# Tuning a minibinder against a putative bacterial ATP/GTP-binding protein

The target is a putative ATP/GTP-binding protein from bacteria, or possibly one domain of it: MTWASRSEGTGQTSTPEELLGAAHAACFSMAFAKVLGDEGTPPETIQATAAVTFSQGTGITGSHLLVSATVPGLTSERFAELAEQAKQNCPVSVALAGVTVTLEASLA

The starting design is a 74-residue minibinder: HSSRRSFPFTNNPSRKQLEEMASEEEMRKMLRVALLALREAREGGEDIERQVLEAIRELSPIGQRTLRRAFGLQ

Computed backbone of the complex, before any changes:
């Protein structure tokens, strides 16, 4: 039951890993928007990917965040700092403290 | 290694969608979904899928649409 989409091979049904990724990406997007707004530089766009990794015998091993955002008036250095803050502040990232959470952020 | 897999999911909300869904309450509801997903991945269980669906229904309309893409609902 827990891995049903894998046995069908359709890509239409969820796995726990895809669902975790969706929740992580959405949570990060919200946390990042809040951090950017608090900085006085609200974003125009945010595109966030969470790539959850799984290893047989171990389970979920990590979630790699990839974000690309347009943020008028923000320097690349400050952007990277705020993106890291958002990763650390995101409640889903906190819940994943037992696995590897990483971030790659690009100011578009 | 063939035993290691990656499951990417991309969230690309419009500016309006981001403004509508970005709240502490919505983030807590996403956390509940994430915790259920972790439990299902680690333990499995007959009732976790139902609990996941219930947790998704508590999200904003935009949050529900986002997670339905990952959940594979039509």
């Amino acid at each position: 039951m827990t891995w049903a989409s894998r046995s069908e091979g359709t890509g239409q049904t969820s796995t726990p890993e895809e669902l975790l990724g969706a929740a992580h990406a959405a949570c990060f997007s919200m946390a990042f928007a809040k951090v950017l707004g608090d900085e006085g530089t609200p974003p125009e766009t945010i595109q966030a990917t969470a790539a959850v990794t799984f290893s047989q015998g171990t389970g979920i091993t990590g979630s790699h965040l990839l974000v690309s955002a347009t943020v008028p008036g923000l320097t690349s250095e400050r952007f990277a700092e705020l993106a890291e803050q958002a990763k650390q502040n995101c409640p889903v990232s906190v819940a994943l403290a037992g696995v590897t959470v990483t971030l790659e952020a690009s100011l578009a | 290694h063939s035993s290691r897999r990656s499951f990417p999911f991309t969230n690309n909300p419009s500016r309006k969608q981001l403004e509508e869904m970005a709240s502490e309450e919505e983030m807590r509801k996403m956390l509940r979904v994430a915790l259920l997903a972790l439990r299902e991945a680690r333990e499995g269980g007959e009732d976790i899928e139902r609990q996941v669906l219930e947790a998704i229904r508590e999200l904003s309309p935009i949050g529900q649409r986002t997670l339905r893409r990952a959940f594979g609902l039509q």

All the structures and binding effects here come from computation, and none has been measured.

The site has two parts. The binder's strand pairs with the target's A48 to F54 through backbone hydrogen bonds. Next to it, binder helices cover a largely hydrophobic surface that includes the target's P16, L19, M30, P91 and V92. Each candidate is made from, and compared with, the working design, meaning the best one so far.

## S3Y, F7R and M21W

The binder's S3 makes a backbone hydrogen bond with target Q56, strand residue F7 lies against target E17, E18 and F54, and M21 in helix 1 touches target M30. In the presence of S3Y, F7R and M21W, predicted binding appears about the same, so the working design stays.

The binder shifts. Y3 meets target T53 and W21 adds target A26, but R7 finds no steady partner and some strand pairing is lost. Gains and losses may cancel.

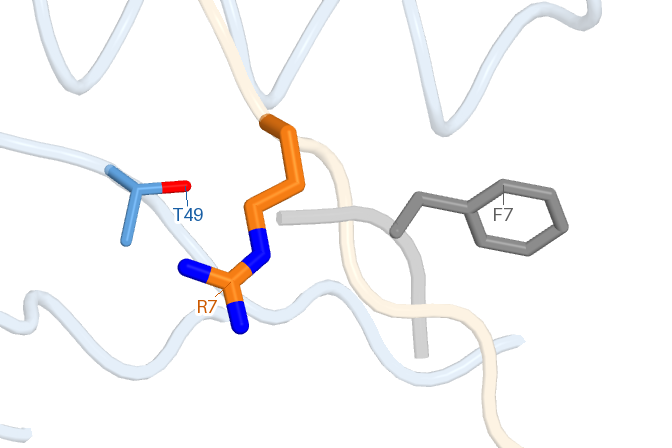
F7R near target T49, with the old binder overlaid on the new pose, the old side chain gray, the new one orange and target residues blue. Here and below, any dashes link polar atoms that lie close in one sampled model; only those that persist from model to model count as bonds in the text.

## L31I

L31, in the binder's helix 2, rests on target P91. If you make L31I, predicted binding goes down sharply, and the edit is dropped.

I31 touches target C27, P91 and V92, but the strand loses its backbone bonds to target V52 and F54. Isoleucine branches close to the backbone, and that bulk may seat the helix in a way that strains the pairing.

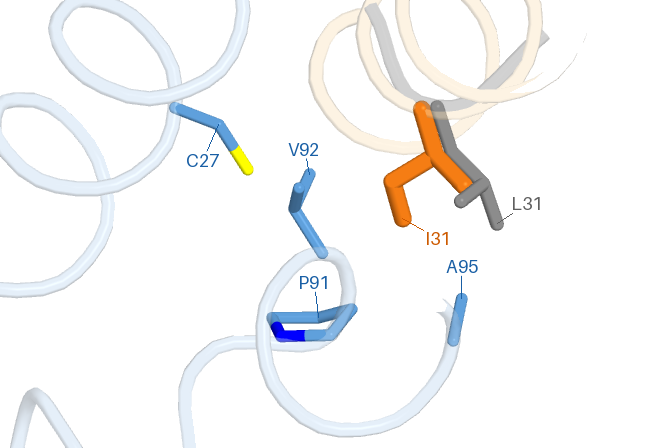
L31I beside target C27, P91, V92 and A95.

## P8M, N12S and E26W

The binder's strand residue P8 touches target A51, loop residue N12 touches target Q47, and E26 in helix 2 touches target M30. If P8M, N12S and E26W are engineered in, the target is expected to find the binder a far looser partner.

The candidate has no reliable pose, so contacts cannot explain the loss, and it is discarded.

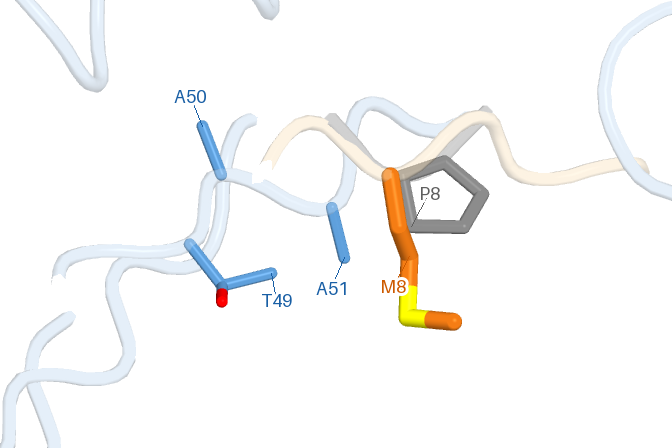
P8M with target T49, A50 and A51.

## P8M

This candidate changes only the proline over target A51. In the presence of P8M, modelled binding appears greatly diminished, so P8 stays.

M8 keeps target A51 and adds T49, which does not explain the drop. Perhaps proline's rigid ring holds the strand in a useful shape.

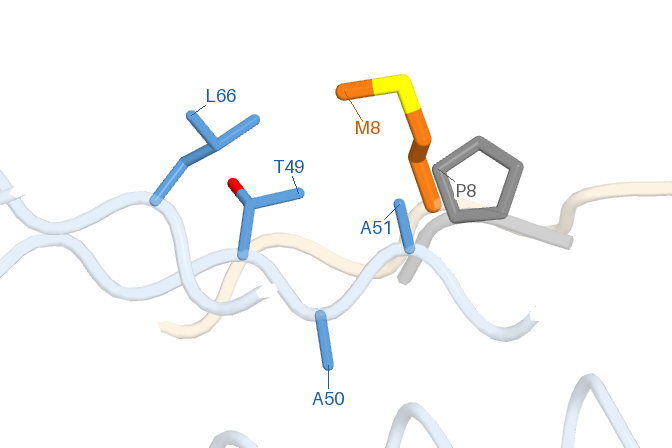
P8M among target T49, A50, A51 and L66.

## A34I, E40Y and A41I

Along binder helix 2, A34 sits on target V92, E40 on target P16, and A41 on target P16 and I60. If you make A34I, E40Y and A41I, computed binding falls steeply, and none is kept.

No dependable pose emerges. The alanines may occupy spaces too tight for isoleucine, though the edits cannot be separated.

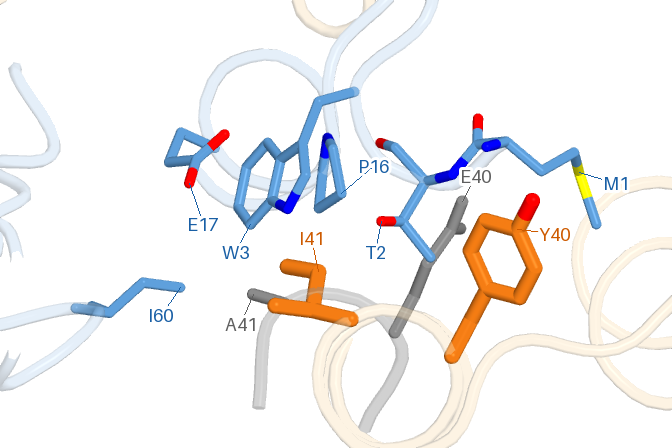
A41I and E40Y overlaid on the earlier pose, near target W3, P16, E17 and I60.

## E40T, G45I and F71Q

Binder E40 touches target P16, loop residue G45 has no steady contact, and F71 in helix 4 lies against target S14, bonding to it through its backbone. With E40T, G45I and F71Q engineered in, the binder is predicted to be a much looser partner, and the working design stands.

Its placement is uncertain, leaving no contacts to interpret. Losing a flexible loop glycine is one possible cost.

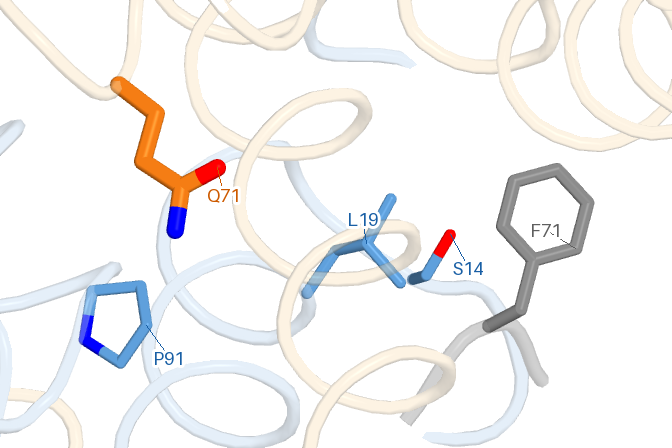
F71Q overlaid on the earlier pose, near target S14, L19 and P91.

## E49R

E49, in binder helix 3, makes no lasting contact with the target. In the presence of E49R, predicted binding appears enhanced, and the edit joins the working design.

R49 hydrogen-bonds to the backbone of target G11 and S14, and to the S14 side chain. Arginine's reach and hydrogen-bond donors likely suit this loop, outweighing some lost packing on target L19.

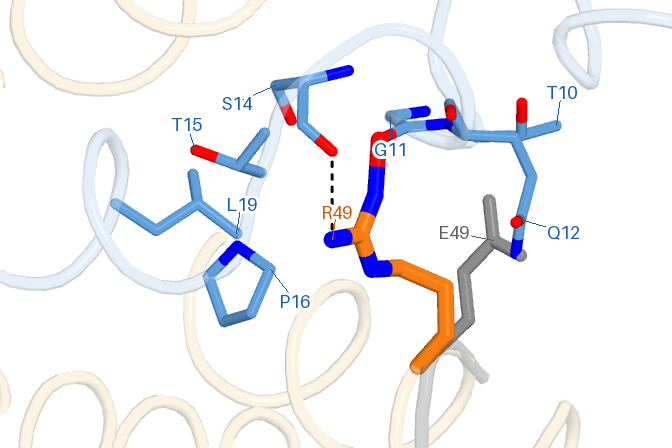
E49R beside target G11, Q12, S14 and L19.

## P8A and N11V

On the binder's strand, P8 touches target A51, while N11 touches target A25 and hydrogen-bonds to S29 and the A48 backbone. If you make P8A and N11V, expected binding goes down a long way, so the pair is rejected.

A8 still meets target A51. V11 keeps the backbone bond and lies against target A25 and A48, but gives up the S29 bond. Given P8M, the missing proline is a plausible cause.

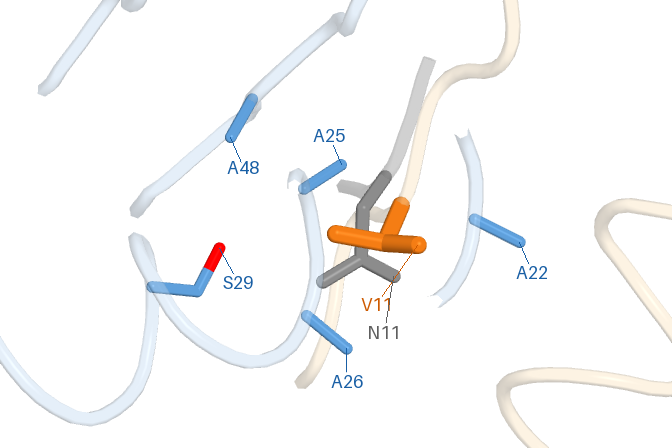
N11V among target A22, A25, A26, S29 and A48.

## R5I, F7I and L53S

The binder's R5 and F7 pair with target F54 and V52, and F7 also covers target E17 and E18. L53 in helix 3 has no steady partner. If R5I, F7I and L53S are built in, the target is predicted to find the binder far looser, and the candidate is set aside.

The pose moves, leaving the isoleucines just brushing the target's A48 to A51 and S53 grazing target S7 and E8. The strand seems to have slipped out of register.

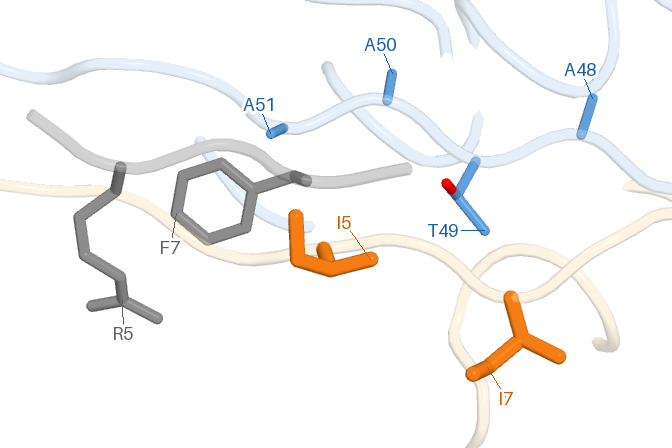
F7I and R5I along target A48 to A51, with the old binder overlaid on the new pose.

## N12H, L18V and E40W

Binder N12 meets target Q47, L18 in helix 1 nestles among target S29, A33 and I46, and E40 meets target P16. In the presence of N12H, L18V and E40W, computed binding appears much weaker, so the working design is unchanged.

W40 spreads over target S14, T15, P16 and L19, but H12 loses its contact and V18 reaches only target A33. Some strand packing goes too. Valine may be too short to fill leucine's place.

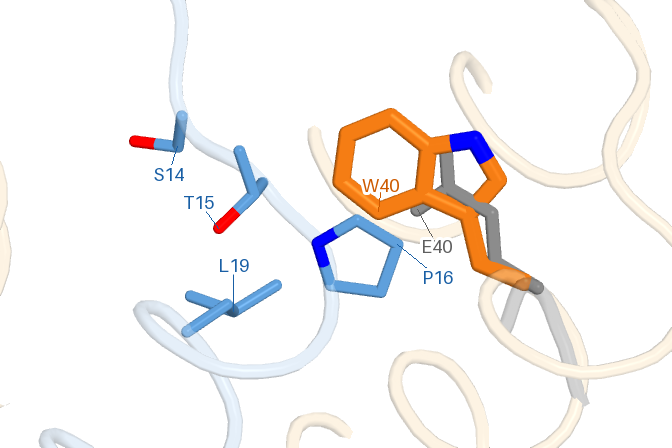
E40W with target S14, T15, P16 and L19.

## S6T and L31A

The binder's strand residue S6 only grazes target A51 to T53, and L31 rests on target P91. If you make S6T and L31A, predicted binding goes up, and both are carried forward.

T6 settles on target A51, and binder A31 touches target P91 and V92. Threonine favors strands, and alanine may let the helix sit closer. Either or both could be responsible.

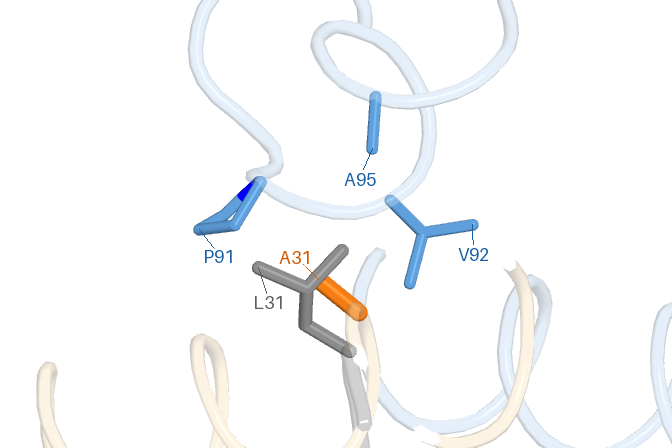
L31A beside target P91, V92 and A95.

## M30N, A31I and Q74T

In helix 2, the binder's M30 covers target A23 and A26, and its A31 meets target P91 and V92. Its terminal Q74 skims target T13. With M30N, A31I and Q74T engineered in, the binder is modelled as a far looser partner, and the edits are dropped.

N30 makes only faint contact, I31 loses target V92, and T74 has no steady partner. A polar group on a hydrophobic patch and renewed bulk at position 31 are both likely costs.

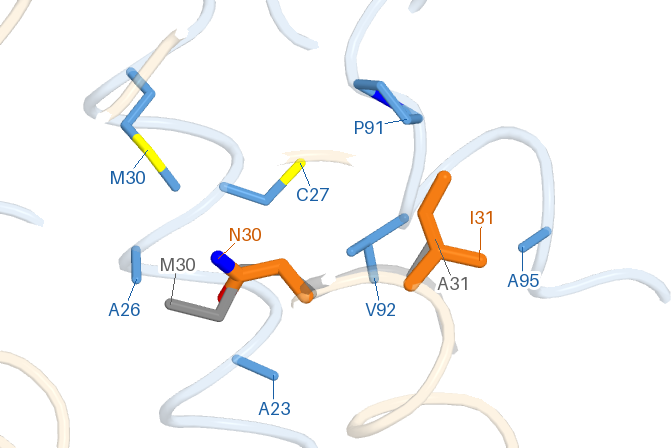
M30N and A31I near target A23, A26, M30, P91 and V92.

## N11M, R50F and F71D

Binder N11 touches target A25 and bonds to S29 and A48, R50 in helix 3 has no lasting contact, and F71 now lies against target W3, S14 and L19. In the presence of N11M, R50F and F71D, predicted binding appears essentially unaffected, so none is adopted.

M11 trades the S29 bond for packing on target W3 and A26. D71 bonds to target S14 through its backbone but leaves W3 and L19, and F50 stays unengaged. These changes may offset one another.

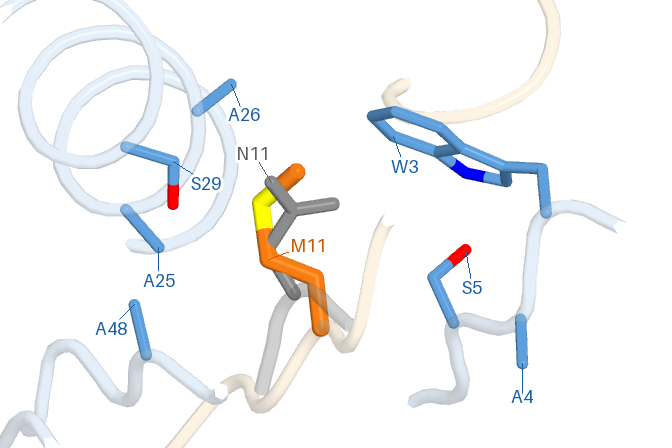
N11M among target W3, A25, A26, S29 and A48.

## E40L

E40, late in binder helix 2, leans on target P16. If you make E40L, computed binding stays about level, and the working design keeps its glutamate.

L40 touches the same proline, which suggests the charge matters little here.

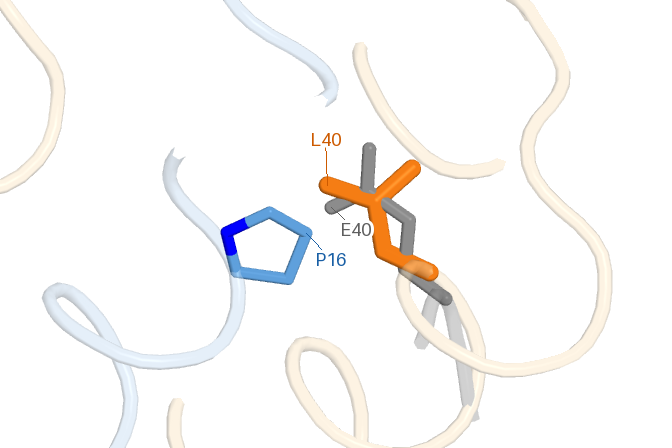
E40L beside target P16.

## N11V, E40L and F71L

The binder's N11 contacts target A25, S29 and A48, its E40 target P16, and its F71 target W3, S14 and L19. If N11V, E40L and F71L are engineered in, the target is expected to find the binder a tighter partner. All three enter the working design.

V11 fits against target A25 and A48 with its backbone bond intact. Binder L40, R49, V52 and L71 gather around target W3. E40L alone made little difference, so the gain may come from the other edits or from this shared packing.

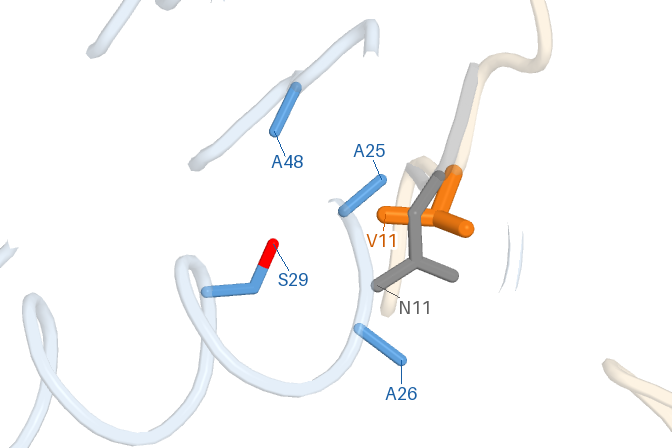
N11V beside target A25, A26, S29 and A48.

## L53I

L53, in binder helix 3, now touches target W3. In the presence of L53I, modelled binding appears much the same, and leucine stays.

I53 also meets W3, which apparently accepts either shape.

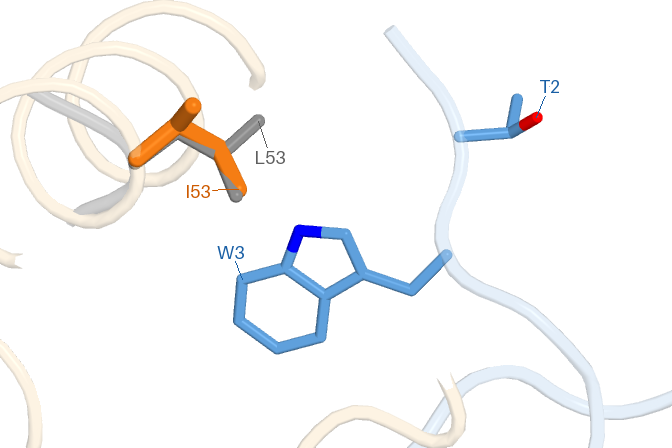
L53I beside target T2 and W3.

## What the target wants

The best design carries S6T, N11V, L31A, E40L, E49R and F71L, and is predicted to bind far better than the start: HSSRRTFPFTVNPSRKQLEEMASEEEMRKMARVALLALRLAREGGEDIRRQVLEAIRELSPIGQRTLRRALGLQ

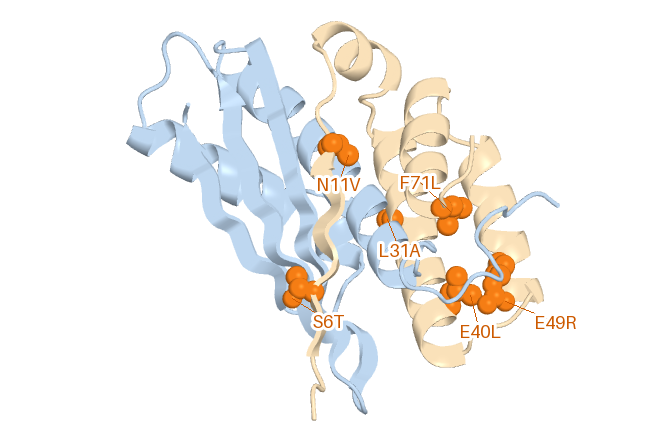
The final complex, with the target pale blue, the binder pale orange and side chains that differ from the start as orange spheres.

The predictions favor a binder strand paired in register with target A48 to F54, with proline at 8 and the rings of F7 and F9 against the neighboring target helix. Threonine at 6 and valine at 11 fit, though neither was tried alone.

On the binder's helices, they favor hydrophobic L18, M27 and M30 over the target's A23 to K34, and small residues at 31 and probably at 34 and 41. Arginine beats glutamate at 49, first bonding to the target's S14 loop and, in the best design, packing on target W3 alongside nonpolar residues at 40, 52, 53 and 71.

They argue against replacing P8 or putting isoleucine at 31. More tentatively, since these edits came in groups, they also argue against shortening L18, making position 30 polar or crowding the alanines at 34 and 41.